# Mutating a minibinder against the toxin RelE

The target was the addiction module toxin RelE from Candidatus Paceibacterota, or possibly one domain of it. Its binding site spanned a helix (R8 to K16), a strand surface (including R58, I60, M71 and F73 to G76), a loop from K40 to L49, and the C-terminal tail. All structures and binding outcomes described here were computed, not measured.

Target sequence: MYAVKFTRSAKKSFSKIATREQKRIALAIEKLAQDPTIGKSLKGVLKNLWSLRIGAYRVIYQIVKKELVIMVFAVGHRREIYR

Starting binder: RKKELKKLQKVIQKAAIEQIIGDDVEAFREILKEMIEIALILLKDAKEYKVFYKFLKIIDNASEDELHNIFVKLLIILAGIEDEDPEELMVEEQ

This is the structural model for those sequences.
Amino acid sequence: MYAVKFTRSAKKSFSKIATREQKRIALAIEKLAQDPTIGKSLKGVLKNLWSLRIGAYRVIYQIVKKELVIMVFAVGHRREIYR
Amino acid sequence: RKKELKKLQKVIQKAAIEQIIGDDVEAFREILKEMIEIALILLKDAKEYKVFYKFLKIIDNASEDELHNIFVKLLIILAGIEDEDPEELMVEEQ
């Protein structure tokens, strides 16, 4: 079972998300802690990072196997990036 | 092209590490500028280019909170470019 840690950026963005969506994302992140491979391994510029989609939201994370840590780099809404 | 991809991968890790180990907002700003500059080279002619260019224009005067927002948006956009699979989208509700 992996420990989940957030970058400062990911913490800030998560805290701004509505409480109902936070709960959905948090439940999905608990599943990542049990099996970090349920997301999609990225191959291009984000090689060695992973992506998990939760509705309109996306979690970008790194699996640090040696430390048994999932490092969440970003949590964000796919469509709000154009505001 | 392969050089820019590897460089961007390294700079993304550097930006994340600066948030964990460092406490230097100006170092973080400079790392983000480098991320954006490399991404602009890779994303020419995409609608995402305009968003990244906008970030580059404001980043010198961005607050710490704005820097963190930029980092998140950069990663979400980059992930969306390669992670948008039509078959995955077909599973979403209409």
């Amino acid at each position: 079972m992996y420990a989940v840690k957030f970058t400062r950026s990911a913490k800030k963005s998560f805290s701004k998300i509505a409480t109902r969506e936070q709960k959905r994302i948090a439940l999905a992140i608990e599943k990542l802690a049990q099996d970090p491979t349920i997301g999609k391994s990225l191959k291009g510029v984000l090689k060695n990072l992973w992506s998990l989609r939760i509705g309109a939201y996306r979690v970008i994370y790194q699996i640090v196997k040696k430390e048994l840590v999932i490092m969440v780099f970003a949590v964000g809404h796919r469509r709000e990036i154009y505001r | 092209r392969k050089k820019e991809l590897k460089k961007l991968q390294k700079v993304i890790q550097k930006a994340a590490i600066e948030q964990i180990i460092g406490d230097d907002v100006e170092a973080f700003r400079e790392i983000l500028k480098e991320m954006i500059e490399i991404a602009l080279i890779l994303l020419k002619d995409a609608k995402e280019y305009k968003v990244f260019y906008k970030f580059l224009k404001i980043i010198d005067n961005a607050s710490e909170d704005e820097l963190h927002n930029i980092f998140v948006k950069l990663l979400i956009i980059l992930a969306g470019i390669e992670d948008e699979d039509p078959e995955e989208l077909m599973v979403e509700e209409q």

The 94-residue binder faced the site mainly with helices 1 and 4. Each variant was compared with the parent sequence, the best design up to that point. Residues belong to the binder unless identified as the target's.

## D65L/A79F

D65→L/A79→F altered helix 4, where D65 formed a salt bridge with target K12 and A79 rested against target I60. The calculation strongly disfavored the variant, and no reliable binding geometry emerged. Losing the charge pair or crowding the strand surface could each have been responsible.

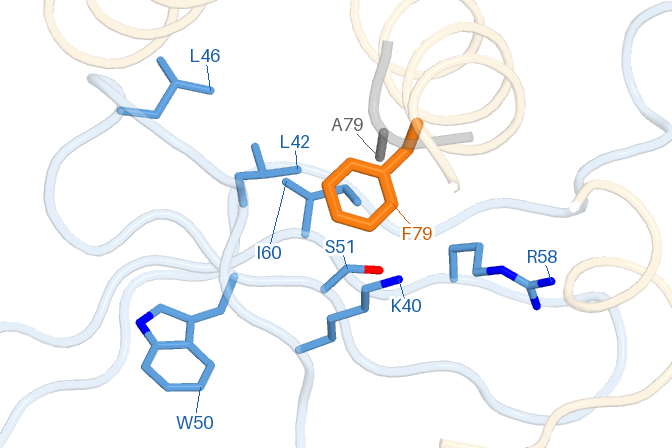
A79→F near target L42, R58 and I60, with the old side chain gray, the new one orange and target residues blue. Each close-up shows one of several predicted models, with close polar atoms joined by dashes; the discussion ignores those that don't recur across predictions.

## A16Q/I76M

A16→Q/I76→M replaced a helix 1 alanine touching target F73 and a helix 4 isoleucine touching target R58, G76 and I81. Predicted binding was stronger, and this variant became the parent sequence. Q16 additionally reached target L49, while M76 extended to target I60, A74 and V75. Longer, flexible side chains probably covered the surface more fully, although their contributions could not be separated.

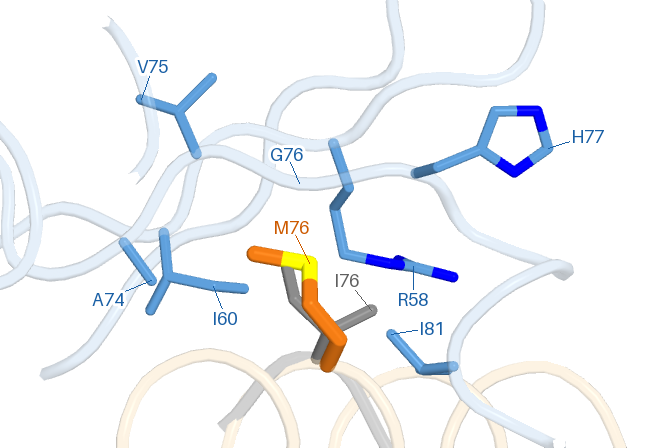
I76→M among target R58, I60, A74, V75, G76 and I81.

## Q16R/Q19N/F71L/A79W

In Q16→R/Q19→N/F71→L/A79→W, all the original residues were interfacial: Q16 met target L49 and F73, Q19 hydrogen-bonded to target T7 and S9, F71 lay against target F73, and A79 touched target R58. The variant ranked far lower. R16 and W79 gained hydrogen bonds to target Q62 and S51, respectively, but N19 and L71 no longer reached target F73. D83 also lost its salt bridge to target R58, and L89 left target V45, possibly because the tryptophan displaced its surroundings.

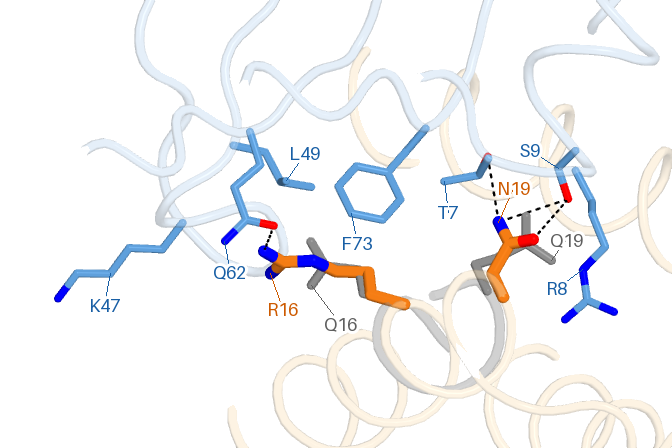
Q19→N and Q16→R near target T7, S9, L49, Q62 and F73.

## Q16T/V91F

Q16→T/V91→F changed the contact with target L49 and F73, along with a tail valine lying on target G44 and V45. Predicted binding was essentially unchanged, and the parent sequence was kept. T16 retained only target F73 and F91 only target G44, while L5 regained target V45. The lost contacts were apparently dispensable or compensated.

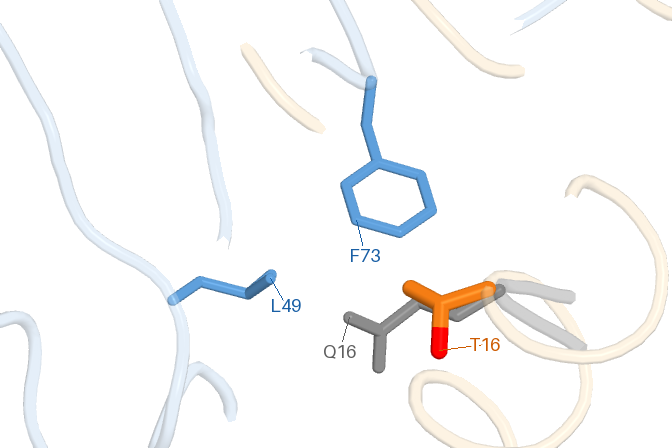
Q16→T beside target L49 and F73.

## K47R/M76G/E82M/V91I

K47→R/M76→G/E82→M/V91→I involved a loop lysine grazing target Y82, the methionine on the strands, a glutamate against target L42 and K43, and the valine on target G44 and V45. Binding was predicted to be much weaker, with no trustworthy model of the complex. Glycine at 76 was a plausible cause, since it removes a broadly packed side chain and tends to destabilize helices.

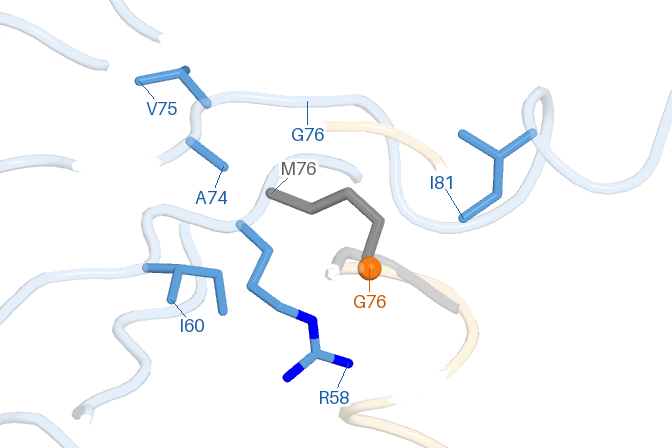
M76→G overlaid on the parent's pose, with target R58, I60, A74 and I81.

## Q9E/L89R

Q9→E/L89→R concerned two residues packed against target V45; Q9 also hydrogen-bonded to the backbone of target G44, and L89 to that of target V45. The variant was predicted to bind more weakly. E9 gained a salt bridge with target K47, but both hydrogen bonds disappeared, and R89 lay near the like-charged target R78. The new charge pair seemingly could not offset repulsion and a looser hold on the loop.

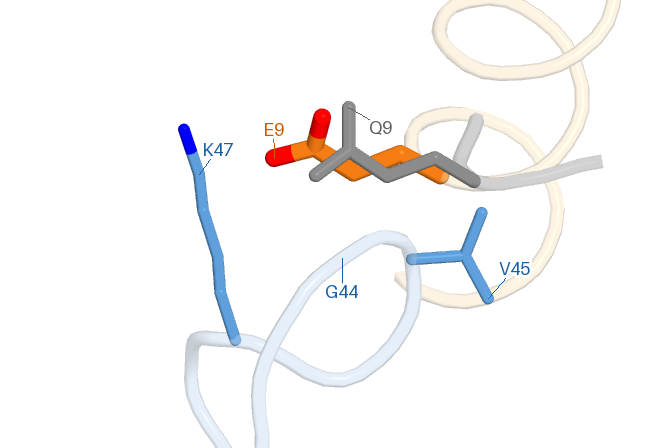
Q9→E next to target G44, V45 and K47.

## Q19M/E48D/K54Y/I77V

Q19→M/E48→D/K54→Y/I77→V replaced the glutamine bonded to target T7 and S9, helix 3 residues brushing target Y82 and R83, and an isoleucine against target I81 and Y82. This combination ranked lower. M19 packed without hydrogen bonds, D48 and Y54 made no lasting contact, and V77 kept only target I81. Either the lost polar bonds or the retreat from the target's tail might explain the decline.

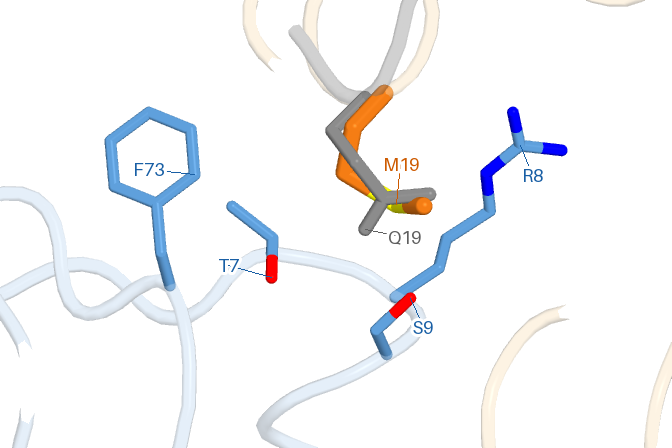
Q19→M near target T7, R8, S9 and F73.

## Q19M/L56Y/E82Y/E84R

Q19→M/L56→Y/E82→Y/E84→R combined the same mutation at 19 with replacement of the glutamate against target L42 and K43; L56 and E84 had no steady target partners. The calculation favored this variant, which became the parent sequence. Y82 kept the hydrogen bond to the backbone of target K43 and added packing against target L46, perhaps because a ring suits that hydrophobic loop surface. M19 lay along target T7, R8 and S9, Y56 stayed off the interface, R84 grazed target Y82, and K54 bonded to the backbone of target R83. Methionine at 19 was thus acceptable in this setting, but no single mutation could be credited.

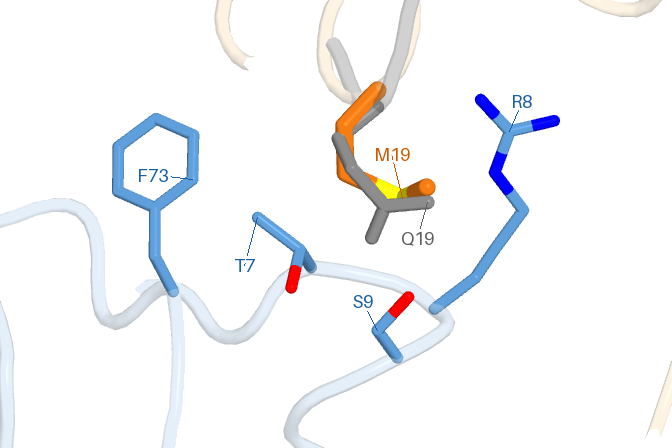
Q19→M alongside target T7, R8, S9 and F73.

## I20V/G80D

I20→V/G80→D shortened a helix 1 residue resting on target M71 and F73 and replaced a helix 4 glycine only marginally near target R58. Predicted binding was far weaker. D80 formed a salt bridge with target R58 and a hydrogen bond with target Y82, and V20 kept both partners. Elsewhere, Q9 lost target G44 and V72 lost target S13. Valine may have filled its hydrophobic site less well, though the contacts hardly explained so large a drop.

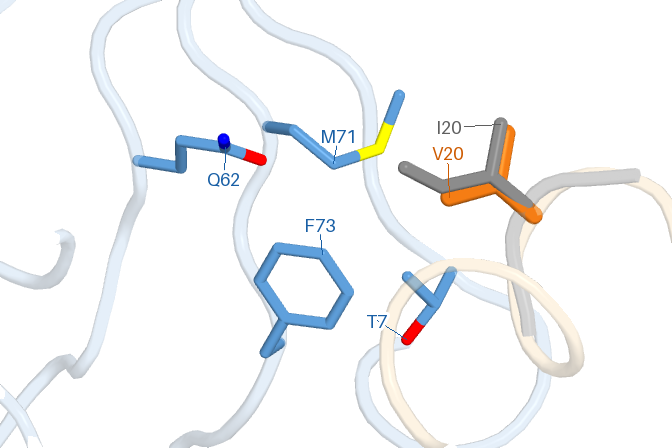
I20→V with target T7, Q62, M71 and F73.

## G22Y/D23Q/H68Y/L89W

In G22→Y/D23→Q/H68→Y/L89→W, the first two residues skimmed target R8, and L89 held target V45. H68, in helix 4, lay against target R8, S9 and K12 and hydrogen-bonded to that serine. The variant was disfavored by the calculation. W89 preserved the leucine's contacts, but Y22 and Q23 made none consistently, and Y68 lost the hydrogen bond and target K12. A poorer fit to the target's helix was a likely explanation.

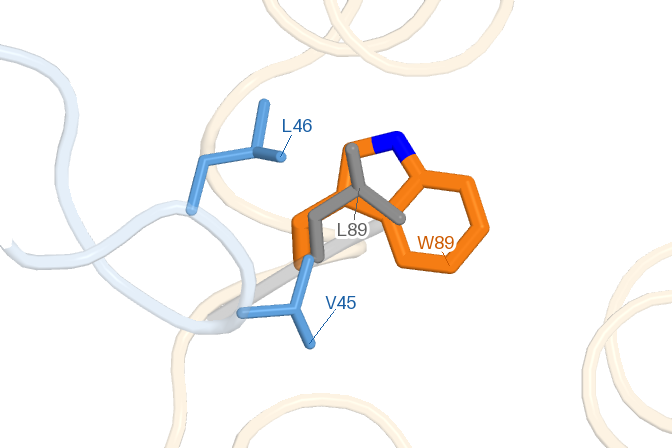
L89→W beside target V45 and L46.

## A27K/G80D

A27→K/G80→D paired a helix 2 position lacking steady target contact with the glycine near target R58. The ranking scarcely moved, so the parent sequence stood. D80 again engaged target R58 and Y82, while binder Y82 lost target L46. The aspartate appeared tolerable, which pointed to I20→V as the likelier cause of the earlier drop.

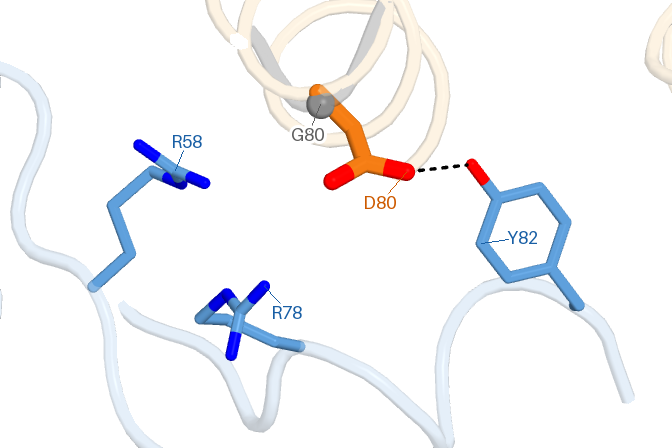
G80→D near target R58, R78 and Y82.

## N69D/G80D

N69→D/G80→D introduced acids at two helix 4 positions that lightly contacted target K16 and R58, respectively. The calculation found no clear difference, and neither mutation was retained. D69 remained marginal, and D80 repeated its salt bridge and hydrogen bond. The cost of stripping water from a charged group may have cancelled their benefit.

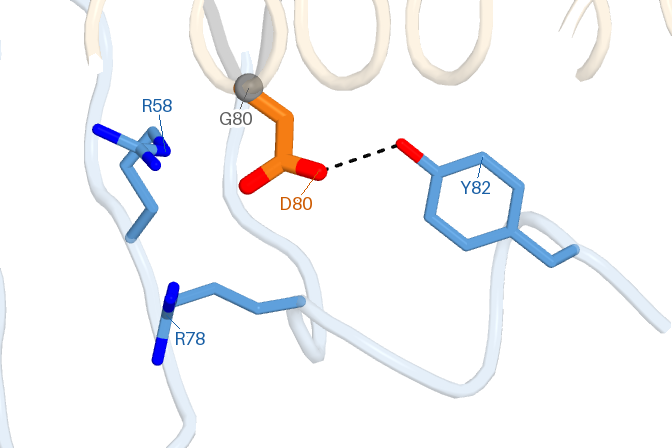
G80→D facing target R58, R78 and Y82.

## D24N/L43F

D24→N/L43→F changed a loop residue and a helix 2 residue, neither in regular contact with the target. The variant ranked about level with the parent sequence, which was kept. Both replacements also stayed off the interface, consistent with their small effect.

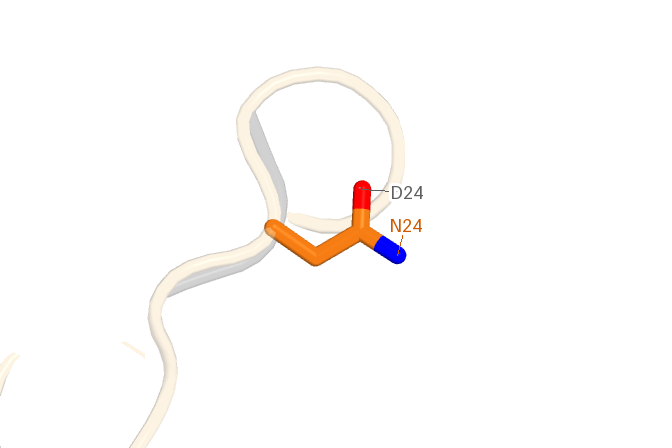
D24→N, with no target residue close enough to be drawn.

## F71K/M76L/Y82A/L89R

F71→K/M76→L/Y82→A/L89→R replaced the ring against target F73, the methionine now on target R58 and G76, and two residues holding the target's loop from L42 to L46. Much weaker binding was predicted. K71 found hydrogen bonds to target T7, S9 and the F73 backbone, and L76 remained well packed, but A82 and R89 lost their target contacts. Releasing the loop and giving up aromatic packing probably outweighed the polar gains.

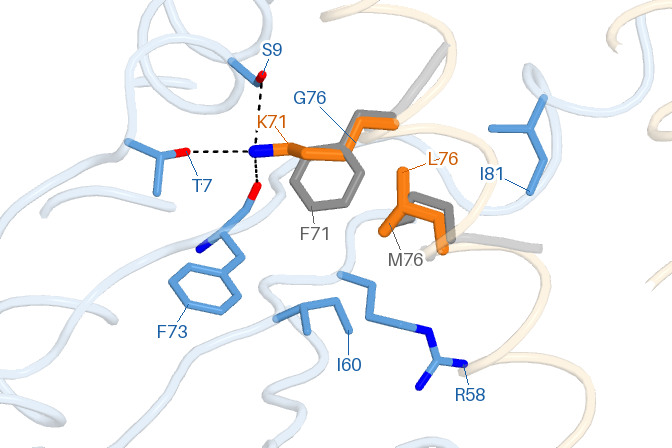
M76→L and F71→K among target T7, S9, R58, F73, G76 and I81.

## L5F/M19L/K73E/Y82F

L5→F/M19→L/K73→E/Y82→F affected contacts with target V45, T7 to S9, I81 and the loop around K43, respectively. The variant ranked far lower and could not be placed on the target with confidence. Added bulk, new branching, charge reversal and loss of the tyrosine hydroxyl were all possible causes, and none was isolated.

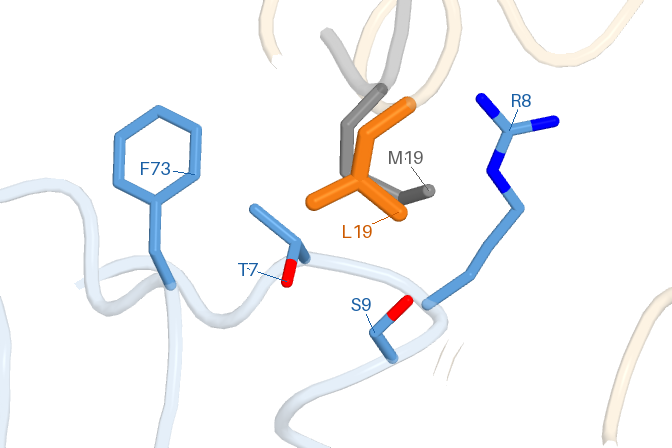
M19→L overlaid on the parent's pose, near target T7, R8, S9 and F73.

## E48A/K73I/L78Q/L89T

In E48→A/K73→I/L78→Q/L89→T, E48 had hydrogen-bonded to target Y82, while the others had touched target I81, L46 and V45, respectively. The calculation heavily disfavored the combination. A48 and I73 made only glancing contact, Q78 placed a polar amide against target L46, and T89 detached. Q9 also lost its bond to target G44. The binder had probably loosened at both the target's loop and its tail.

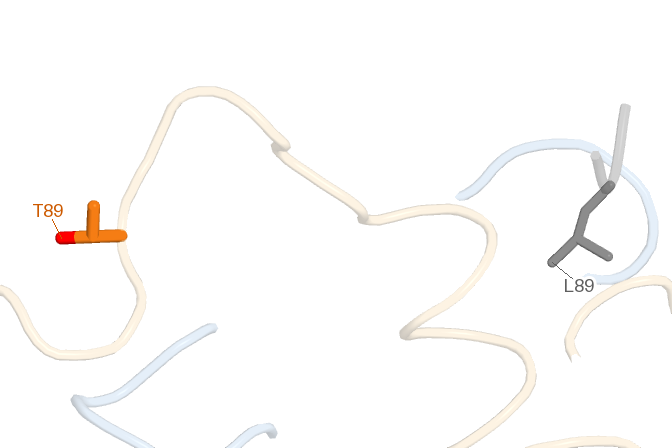
L89→T, with the parent overlaid on the variant's pose and no target residue near enough to be drawn.

## Q16R/H68I/M76A/Y82K

Q16→R/H68→I/M76→A/Y82→K altered contacts across the site, at target L49 and F73, the helix around S9, R58 and G76, and the loop around K43. Predicted binding fell sharply, and no dependable complex was obtained. Isoleucine could not reproduce the histidine's hydrogen bond, alanine offered little packing, and two positive charges were added facing a basic surface; any of these might have contributed.

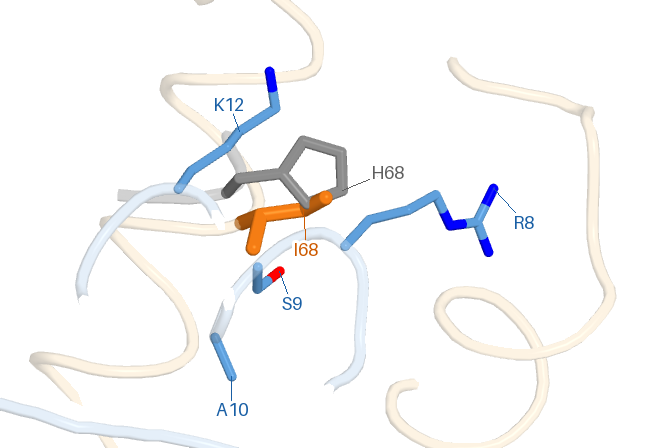
H68→I overlaid on the parent's pose, with target R8, S9, A10 and K12.

## L5M/L8I/Y82H/V91I

L5→M/L8→I/Y82→H/V91→I exchanged three hydrophobic residues around target V45 and the tyrosine against target L42, K43 and L46. The variant was predicted to bind more weakly. M5, I8 and I91 preserved their contacts. H82 kept the backbone hydrogen bond but packed only against target L42, and K54 lost target R83. The smaller ring's reduced coverage was a plausible cause.

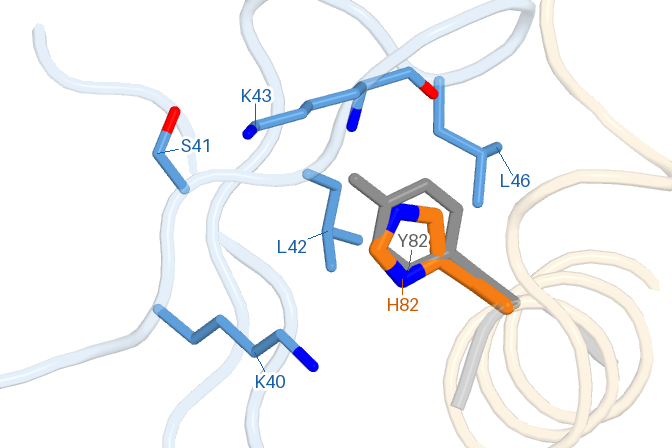
Y82→H beside target L42, K43 and L46.

## H68K/G80D

H68→K/G80→D replaced the histidine against target R8, S9 and K12, together with the glycine near target R58. The variant ranked far lower, leaving its binding geometry unresolved. Because G80→D had appeared in two neutral variants, H68→K was the probable cause: it would place a positive charge between target R8 and K12 and remove the ring that bonded to target S9.

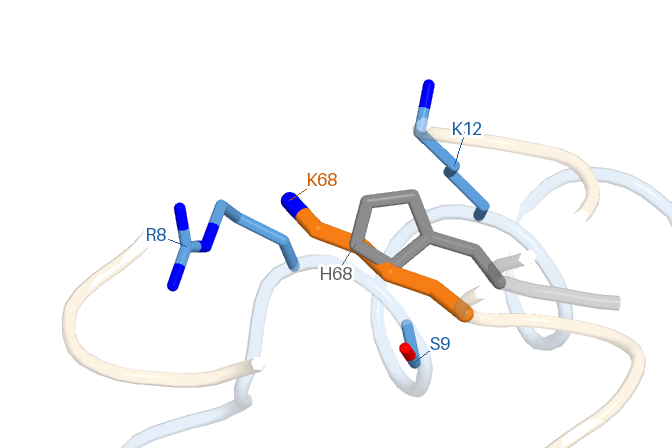
H68→K overlaid on the parent's pose, near target R8, S9 and K12.

## The resulting design

The best design carried A16→Q/I76→M and Q19→M/L56→Y/E82→Y/E84→R. It ranked far higher than the starting binder, and its interface was modelled with confidence.

Final binder: RKKELKKLQKVIQKAQIEMIIGDDVEAFREILKEMIEIALILLKDAKEYKVFYKFYKIIDNASEDELHNIFVKLLMILAGIYDRDPEELMVEEQ

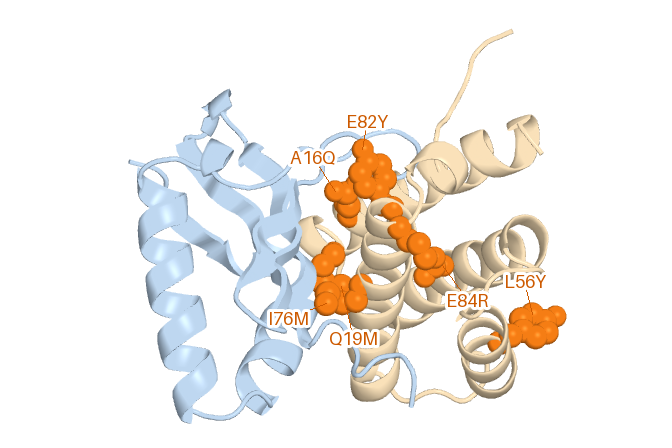
The final complex, with the target pale blue, the binder pale orange and side chains differing from the start as orange spheres.

## What the predictions favor

The predictions favored hydrophobic coverage of the target's strands: isoleucine at 20 against target M71 and F73, phenylalanine at 71 and leucine at 75 against target F73, and a long side chain such as methionine at 76. On the target's loop, they favored nonpolar residues at 5, 8, 12, 78, 89 and 91 around target V45 and L46, with Q9, Y82 and L89 bonding to its backbone. H68 appeared best suited to the target's helix, with M19 nearby. The preferred design also kept D65 paired with target K12, D83 with target K40 and R58, and E48, K54, K73 and I77 along the target's tail.

The results argued against lysine at 68, very small residues at 76, large rings at 79, shortening I20, and polar replacements for L78 or L89. An extra salt bridge from position 80 brought no predicted gain. Since mutations always came in groups, these preferences remain inferences, best supported at positions 68 and 80.